# Mutating an antibody Fv against a Bacillus SMI1/KNR4 family protein

The target was an SMI1/KNR4 family protein from Bacillus.

Target sequence: MINLPQIPHLHMNEPASDKHIKEAESQLNMVLPDAYKNLLKQTNGCSVGGDVLLYGTVDITERNATWEVQQYASGYVAIGDDGGGQVLLMRLVEEEKGMDC

Starting Fv, with each chain numbered sequentially: VH: EVQLQESGPSLVKPSQTLSLTCSVTGDSITSRAWSWIRKFPGNKLEYMGYILLVGYTRYHPSLKSRISITRDTSKNQHYLQLSSVTTEDTATYYCANRQLKYWGEGTLVTVSA VL: DIVLTQSPATLSVTPGDSVSLSCRASQSVKRPLHWYQQKSHESPRLLIKYASESLSGIPSRFSGSGSGTDFTLSINSVETEDFGMYFCQQDSSSPFTFGGGTKLEIK

Predicted starting complex, target first:
């Protein structure tokens, strides 16, 4: 779990609703990791240090699709990126997800 | 600090293959996805394509029959090859990461008989 | 292909003016719309990512807004170092594309 109050230059959003989280899971066809859902309930995505974006529910489906994460990093979901070509991956709970690829 | 530098010939004849090298310092090329961009006379930019950490490539559809992006992890370099060039391929070529935060200095390649 | 149309093509201003540059997409790009500055003889420089996300090292006078198809880069109180080309770029849908650019020049 990320300790949000201690991160410099943190820009937070309103928390995600349970409905928006469930919609994101449905669009992704996966159960999102508990650690990431806990972050969404504190802030629906955030910007860290002016360089890292942690995805909110409005971004996560498209970012994973466009980066083709489930095709090339099966068993993971992208939860952010640094804008410089590095993607932050979080491991999925295998029993609750069908395996792609 | 990630730094990129393009190298290769500045003049290529029509019908030949344009070959460029991007040398990366300050990071391993296996840590990111890498791309090539070109800027035509008149300031038009084109995203040519990219290569992923596992070697998978995606190319602009108009270039797919002529383009190859490859890499050599032991040299920390990635490469652009564009075959069957014409004068319309004259441009400044940049290497960058896939999300275009880090850019090389650019190299002008002129295609002329 | 998503076409990004930037307007105006050229914008002539006096330092100290505040300006807005438009980028319109032929179909929705949601939020992955990014803004670049390119000065003469330099490589492009990322100013704003994801329509409105600021970056460390970029002056606060640069800001972005919009979503979907209609995006704006705003420069509050233009400085002499800001003159050059500005491009929008989308990586929401392959192939990734750039706008045609707006030239910001001294009046």
């Amino acid at each position: 779990m990320i300790n949000l109050p201690q991160i410099p230059h943190l820009h937070m959003n309103e928390p995600a609703s349970d409905k928006h989280i469930k919609e994101a899971e449905s669009q992704l066809n996966m159960v999102l990791p508990d650690a990431y859902k806990n972050l969404l309930k504190q802030t629906n995505g955030c910007s860290v240090g002016g360089d890292v974006l942690l995805y909110g529910t409005v971004d996560i489906t498209e970012r994973n699709a466009t980066w083709e994460v489930q095709q090339y990093a099966s068993g993971y979901v992208a939860i952010g990126d640094d804008g410089g070509g590095q993607v932050l991956l979080m491991r999925l709970v295998e029993e609750e997800k069908g395996m792609d690829c | 600090e990630v730094q990129l530098q393009e190298s290769g010939p500045s003049l290529v004849k029509p019908s030949q293959t344009l070959s460029l090298t991007c040398s990366v310092t300050g990071d391993s090329i296996t840590s990111r996805a890498w791309s090539w961009i070109r800027k035509f006379p008149g300031n038009k930019l084109e995203y040519m394509g990219y290569i992923l950490l596992v070697g998978y490539t995606r190319y602009h559809p108009s270039l797919k029959s002529r383009i190859s992006i490859t890499r050599d992890t032991s040299k920390n370099q990635h490469y652009l090859q564009l075959s069957s060039v014409t004068t319309e391929d004259t441009a400044t070529y940049y290497c960058a990461n896939r999300q275009l935060k880090y850019w090389g200095e650019g190299t002008l390649v002129t295609v002329s008989a | 292909d998503i076409v990004l149309t930037q307007s105006p093509a050229t914008l002539s201003v006096t330092p100290g003016d505040s300006v807005s540059l438009s980028c319109r997409a032929s179909q929705s790009v949601k939020r992955p719309l990014h803004w670049y500055q390119q000065k003469s003889h330099e490589s492009p420089r990322l100013l704003i990512k994801y329509a409105s996300e600021s970056l460390s090292g970029i002056p606060s006078r640069f800001s972005g807004s919009g979503s979907g198809t209609d995006f704006t880069l705003s420069i509050n109180s233009v400085e002499t170092e800001d003159f050059g080309m500005y491009f929008c770029q989308q990586d929401s849908s392959s192939p990734f594309t750039f706008g045609g650019g707006t030239k910001l020049e001294i009046k």

All structures and outcomes described here were predicted by computation rather than measured, and real binding may differ.

Trial 1. Light Tyr50 to Glu likely made a far poorer binder than the reference, meaning the best design so far, here the starting Fv. In CDR-L2, the tyrosine had lain against target Leu53, Arg63 and Asp81, hydrogen bonding to the last two. The variant could not be placed reliably on the target. Removing a nonpolar surface while bringing a negative charge close to Asp81 was a plausible cause.

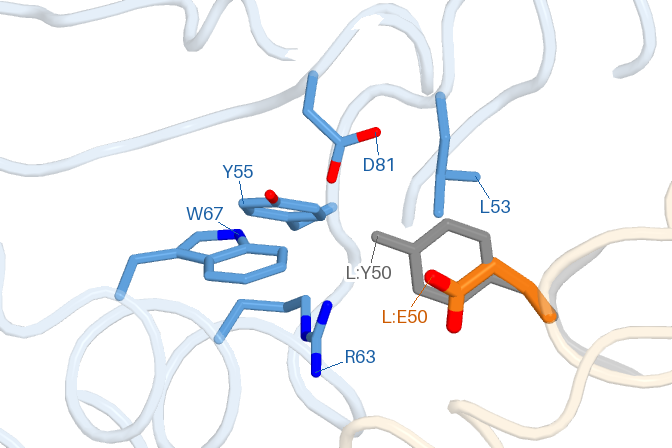
Light Tyr50 to Glu, overlaid on the earlier design's pose, with the old side chain gray, the new one orange, and target Leu53, Arg63 and Asp81 among the residues in blue. In every panel, a dashed line is a polar contact in that particular model; the text goes by what most predictions agree on, which may be fewer bonds.

Trial 2. Compared with the reference, the heavy Arg58 to Tyr variant ranked about equally for predicted binding. This CDR-H2 position lost its salt bridge to target Glu68 and made no lasting contact in its place. However, heavy Tyr56 gained a hydrogen bond to Glu68 and light Asp91 settled against target Trp67, which may have compensated. The arginine was retained.

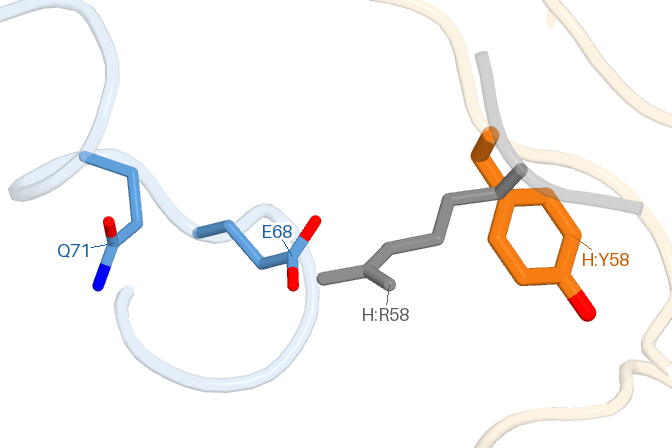
Heavy Arg58 to Tyr beside target Glu68 and Gln71.

Trial 3. Given light Lys49 to Arg, the variant was expected to surpass the reference in binding the target. The lysine, a framework residue next to CDR-L2, had hydrogen bonded to the backbone of target Asp51. Arginine kept that bond, added one to the backbone of target Gly50 and formed a salt bridge with target Asp81, although heavy Gln99 lost its hold on Asp81. The broad guanidinium group can engage several oxygens at once, which probably suited this acidic patch. The mutation was carried forward.

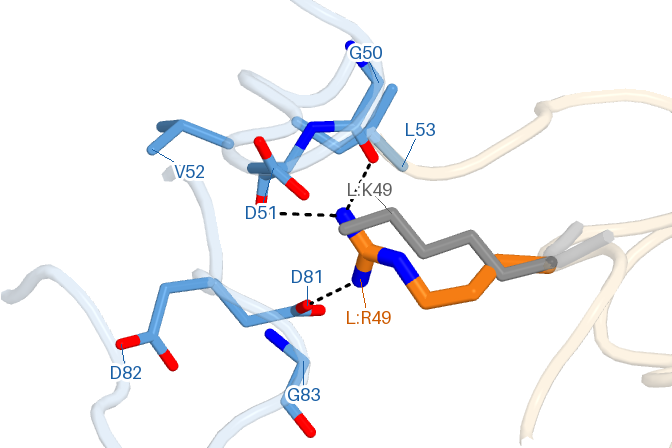
Light Lys49 to Arg with target Gly50, Asp51 and Asp81.

Trial 4. Light Asp91 to His likely gave a much poorer binder than the reference. This CDR-L3 aspartate had held target Arg63 through a salt bridge and a backbone hydrogen bond, while resting on target Trp67. No dependable model of the new complex emerged. Histidine is bulkier and mostly neutral, so it presumably could not replace the charge pair.

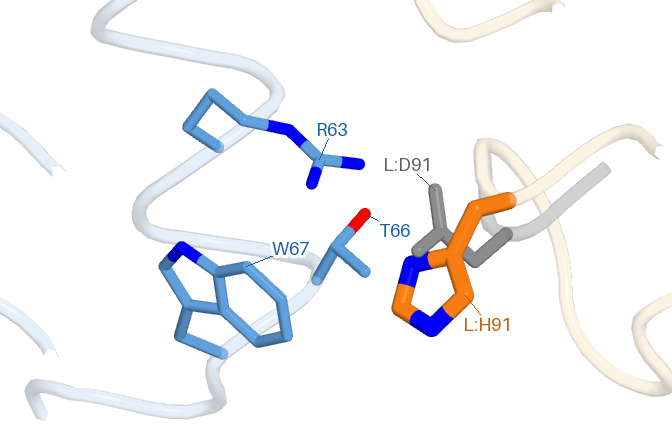
Light Asp91 to His near target Arg63, Thr66 and Trp67.

Trial 5. Set against the reference, the light Pro32 to Asn variant ranked far lower for predicted binding. The proline, in CDR-L1, had pressed against target Arg63. The variant's position on the target was too uncertain for its contacts to be read. Proline restricts the backbone and offers a compact nonpolar ring, and the flexible, polar asparagine may have sacrificed either advantage.

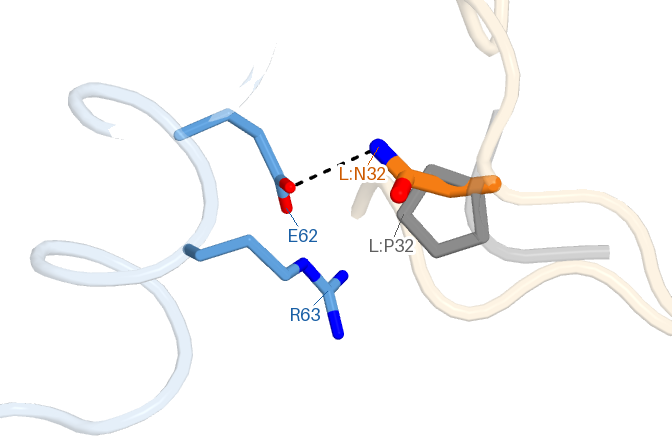
Light Pro32 to Asn beside target Glu62 and Arg63.

Trial 6. With heavy Ser31 to Asp and light Phe96 to Pro together, the variant was expected to fall short of the reference in binding. In CDR-H1, serine and aspartate alike only grazed target Gly85 and Gln86. In CDR-L3, proline lost the phenylalanine's packing against target Thr66 and Trp67, and the backbone bond from light Ser92 to Thr66 also disappeared. The contacts pointed toward the light mutation, but this trial could not separate the two.

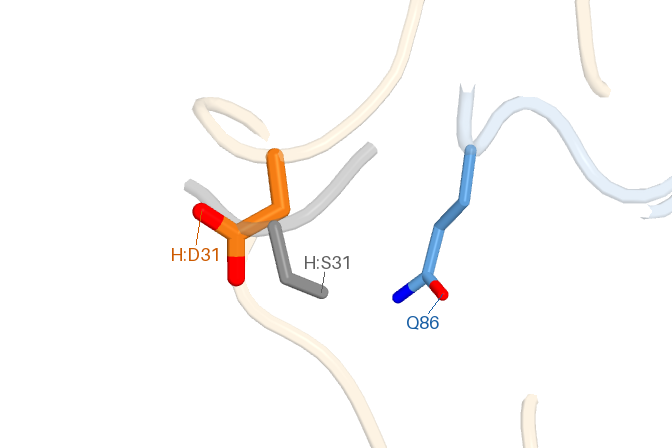
Heavy Ser31 to Asp next to target Gln86.

Trial 7. Heavy Arg58 to Lys likely left binding on par with the reference. In the reference, the arginine formed a salt bridge with target Glu68, packed against it and target Tyr72, and hydrogen bonded to target Gln71 and Tyr72. Lysine preserved only the salt bridge, suggesting that the other contacts added little. The mutation was not adopted.

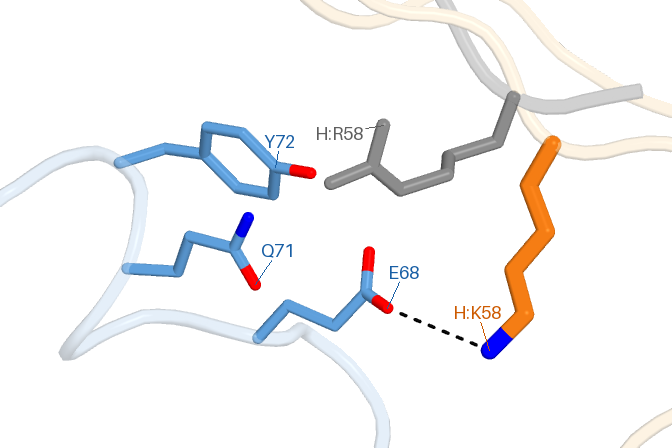
Heavy Arg58 to Lys with target Glu68, Gln71 and Tyr72.

Trial 8. Benchmarked against the reference, the light Phe96 to Ile variant ranked lower for predicted binding. As with proline, contact with target Thr66 and Trp67 was lost, along with the backbone bond from light Ser92 to Thr66. Isoleucine is also hydrophobic, so the site appeared to need the reach and flat face of the aromatic ring.

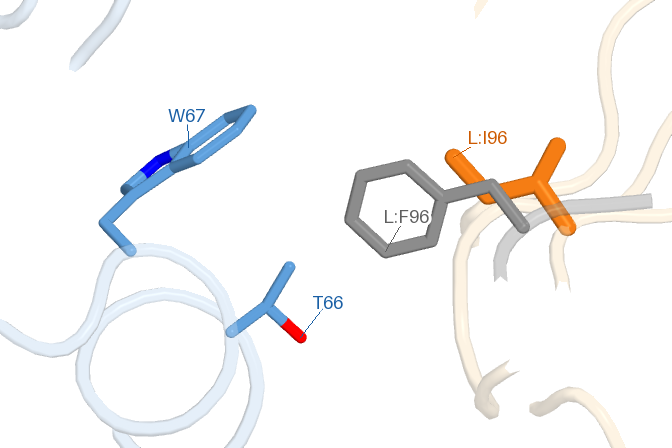
Light Phe96 to Ile beside target Thr66 and Trp67.

Trial 9. Given light Glu53 to Ile, the variant was expected to bind better than the reference. The CDR-L2 glutamate had hydrogen bonded to target Ser47, whereas isoleucine packed against Ser47 and target Gly50. Nonpolar contact may have been worth more here than the polar bond, and removing a negative charge may also have helped against an acidic surface. This variant became the reference.

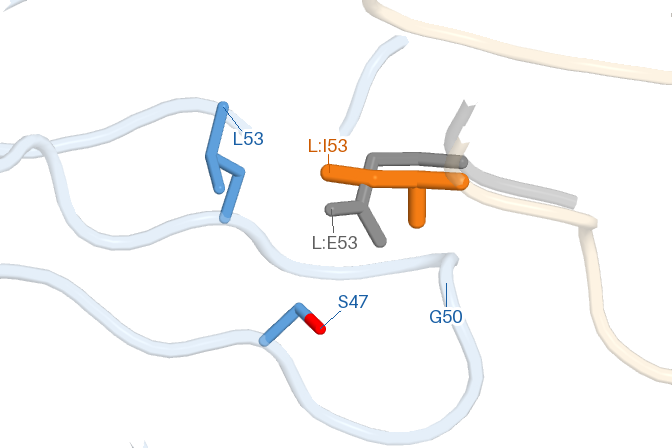
Light Glu53 to Ile with target Ser47, Gly50 and Leu53.

Trial 10. Heavy Arg98 to Phe likely produced a binder comparable to the reference. In CDR-H3, the arginine had leaned on target Trp67, and the new ring touched both Trp67 and target Thr66. Heavy Arg32 and Gln99 gained hydrogen bonds to target Gln86 and Asp81, respectively. However, light Asp91 and Phe96 lost contact with Trp67, and light Ser92 lost its bond to Thr66. Gains and losses apparently cancelled, and the arginine stayed.

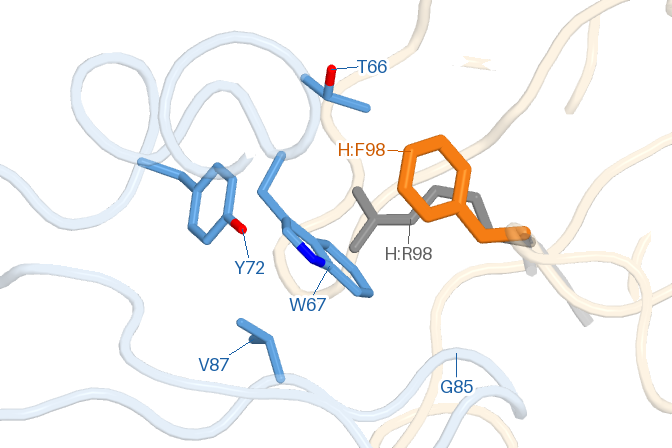
Heavy Arg98 to Phe near target Thr66, Trp67 and Tyr72.

Trial 11. Compared with the reference, the variant combining heavy Val54 to Pro and heavy Lys101 to Arg ranked higher for predicted binding. The CDR-H2 valine had only brushed target Tyr72, and proline made no stable contact. In CDR-H3, arginine kept the lysine's salt bridge to target Asp51 and its packing against target Gly83 and Gly84. It added packing against Asp51, hydrogen bonds to the backbones of target Asp51 and Asp82, and a bond between its own backbone and that of Gly83. Light Ser56 also gained a backbone bond to Asp51. This richer network offered a plausible explanation, although neither mutation was tested alone. Both were carried forward.

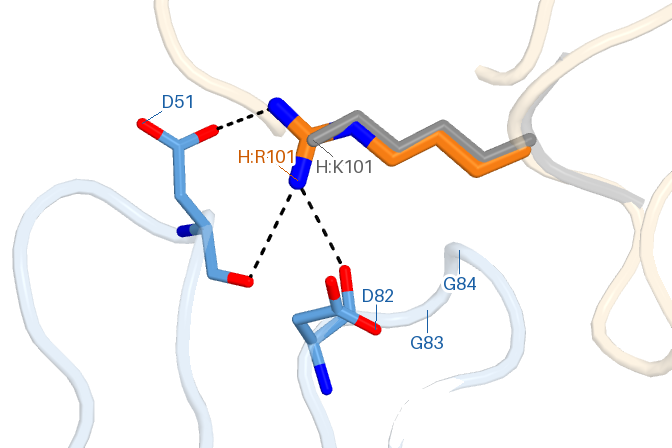
Heavy Lys101 to Arg with target Asp51, Asp82, Gly83 and Gly84.

Trial 12. With light Tyr50 to Met, the variant was expected to roughly equal the reference in binding. Methionine still packed against target Leu53 and Arg63 and reached target Asp59, but it lost contact with target Asp81 and made neither of the tyrosine's hydrogen bonds. Taken with trial 1, this suggested that an uncharged packing surface mattered more than the hydroxyl group. Tyrosine was retained.

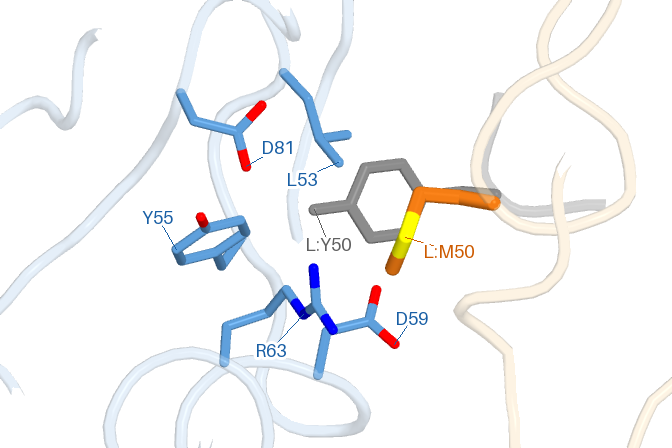
Light Tyr50 to Met among target Leu53, Asp59, Arg63 and Asp81.

Trial 13. Heavy Asn97 to Ser likely made a better binder than the reference. The CDR-H3 asparagine had hydrogen bonded to the backbones of target Gly83 and Gly84 and packed against Gly84 and Gly85, while serine merely rested on Gly84. Nearby, heavy Gln99 left target Gly85 and regained target Asp81, the backbone of heavy Ser31 bonded to target Gln86, and heavy Arg32 lost its packing against Gly84. Serine's own contacts did not explain the gain, but a smaller side chain may have let its neighbours settle more favorably around the target's glycine loop. The mutation was kept.

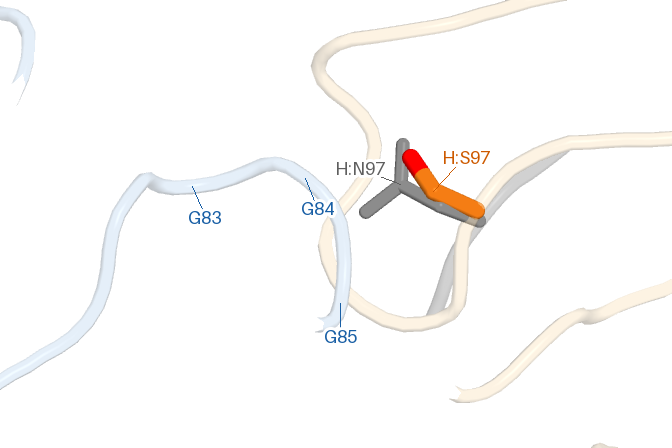
Heavy Asn97 to Ser beside target Gly83, Gly84 and Gly85.

Trial 14. Tested against the updated reference, light Asp91 to His ranked lower for predicted binding. This time the complex could be modelled: histidine kept the backbone bond to target Arg63 but lost the salt bridge and the contact with target Trp67. Light Phe96 also parted from Trp67, and heavy Gln99 shifted from target Asp81 to Gly85. The penalty was milder than in trial 4, perhaps because the intervening mutations supported the interface elsewhere.

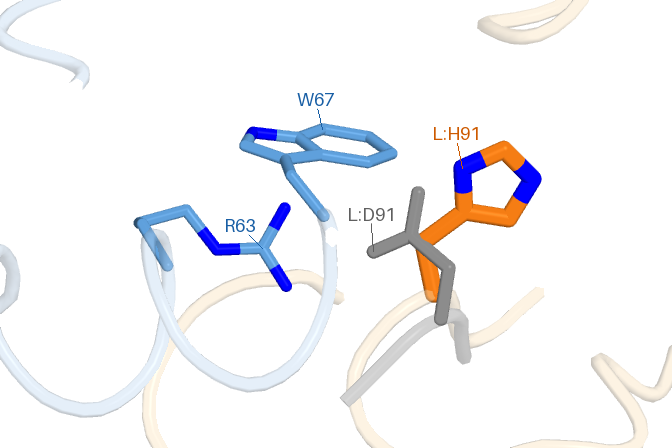
Light Asp91 to His with target Arg63 and Trp67.

Trial 15. Given light Asp91 to Ser, the variant was expected to bind less well than the reference. Serine likewise kept only the backbone bond to target Arg63. Heavy Tyr50 gained a hydrogen bond to target Glu68, but heavy Arg101 lost one to the backbone of target Asp51, and heavy Gln99 again traded target Asp81 for Gly85. Since both a small and a large replacement fell short, the missing negative charge seemed the common cause.

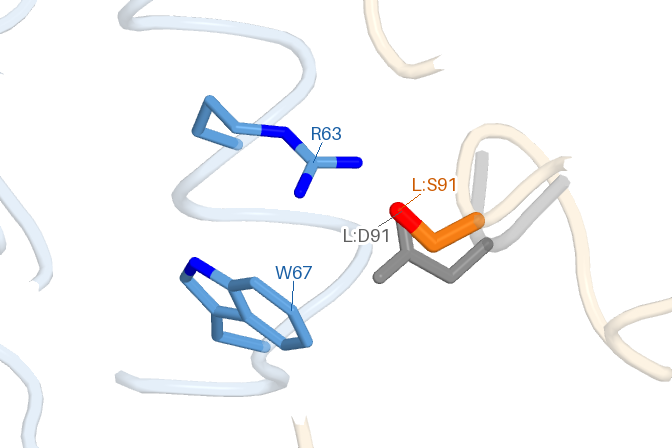
Light Asp91 to Ser with target Arg63 and Trp67.

Trial 16. Heavy Ser31 to Arg likely left binding level with the reference. The serine had bonded through its backbone to target Gln86, whereas arginine only skimmed target Gly85 and Gln86. The long side chain found no charged partner, and the lost bond seemed to matter little. Serine remained.

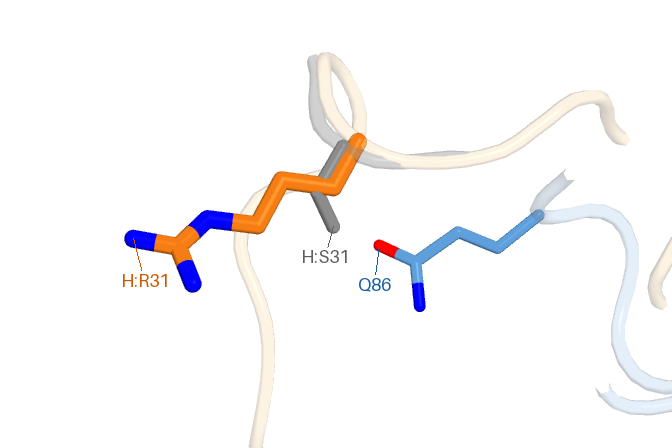
Heavy Ser31 to Arg next to target Gln86.

Trial 17. Benchmarked against the reference, the variant with light Arg49 to Lys and light Ser92 to Asn ranked about equally for predicted binding. Lysine bonded to the backbones of target Gly50 and Asp51 but lacked the salt bridge to target Asp81. In CDR-L3, asparagine kept the serine's backbone bond to target Thr66. Heavy Ser31, heavy Arg101 and light Ser56 each lost a hydrogen bond, so the contacts did not readily explain the tie. Either the arginine mattered less than in trial 3 or the asparagine offset its removal. Neither mutation was adopted.

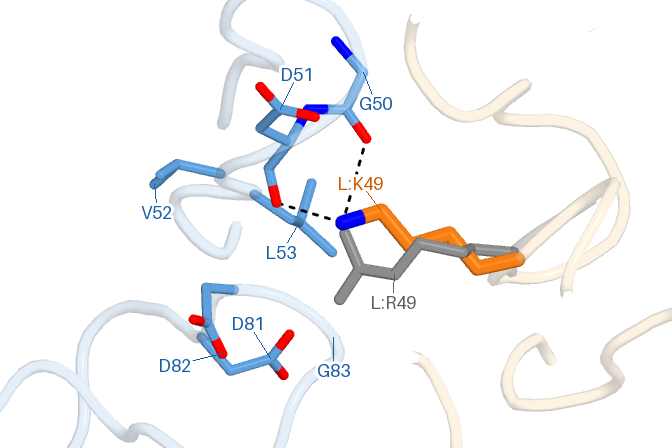
Light Arg49 to Lys near target Gly50, Asp51 and Asp81.

Trial 18. With heavy Ala33 to Tyr, the variant was expected to bind about as well as the reference. This CDR-H1 position kept its main-chain bond to the backbone of target Gly85, and the ring reached target Tyr72. Heavy Tyr50 and Arg101 gained packing against target Trp67 and Gly84, respectively, but heavy Tyr56 lost its bond to target Glu68 and light Tyr50 its packing against target Asp81. The added bulk seemed only to redistribute contacts, and alanine was retained.

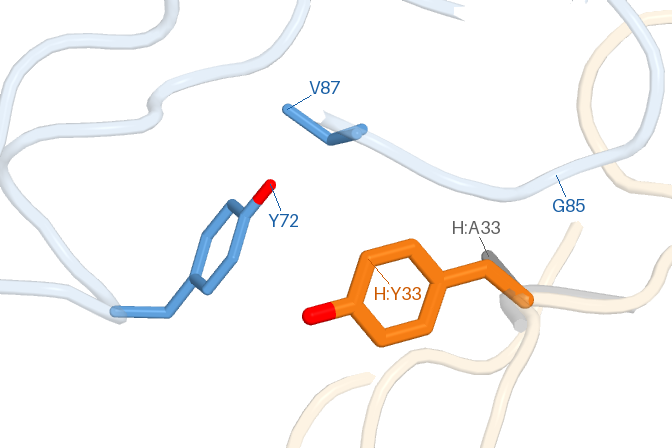
Heavy Ala33 to Tyr with target Tyr72, Gly85 and Val87.

The best design overall came from trial 13. It carried light Lys49 to Arg, light Glu53 to Ile, heavy Val54 to Pro, heavy Lys101 to Arg and heavy Asn97 to Ser. Its predicted binding was far better than that of the starting Fv, and its interface was modelled with confidence.

Final sequence: VH: EVQLQESGPSLVKPSQTLSLTCSVTGDSITSRAWSWIRKFPGNKLEYMGYILLPGYTRYHPSLKSRISITRDTSKNQHYLQLSSVTTEDTATYYCASRQLRYWGEGTLVTVSA VL: DIVLTQSPATLSVTPGDSVSLSCRASQSVKRPLHWYQQKSHESPRLLIRYASISLSGIPSRFSGSGSGTDFTLSINSVETEDFGMYFCQQDSSSPFTFGGGTKLEIK

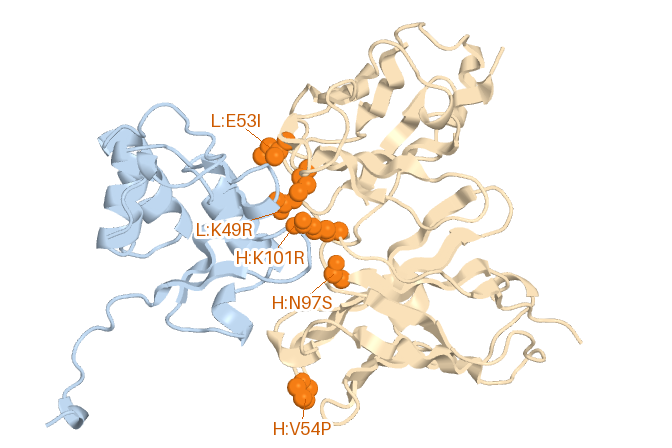
The whole final complex, with the target pale blue, the binder pale orange and the side chains that differ from the start as orange spheres.

The predictions favored a binder whose light chain held target Arg63, Thr66 and Trp67 closely. That called for a negative charge at light 91, proline at light 32, an aromatic ring at light 96 and an uncharged packing residue, tyrosine or methionine, at light 50. Around target Asp51, Asp81 and the glycine loop, they favored a small serine at heavy 97 and arginine at heavy 101 and light 49. However, heavy Arg101 was tested only alongside heavy Pro54, and the advantage of light Arg49 appeared to depend on context. At light 53, nonpolar isoleucine was preferred to glutamate.

The single mutations at heavy 31, 33, 58 and 98 made little predicted difference, even when they added contacts. The changes to avoid were an acid at light 50, loss of the charge at light 91, and removal of the rings at light 32 and light 96.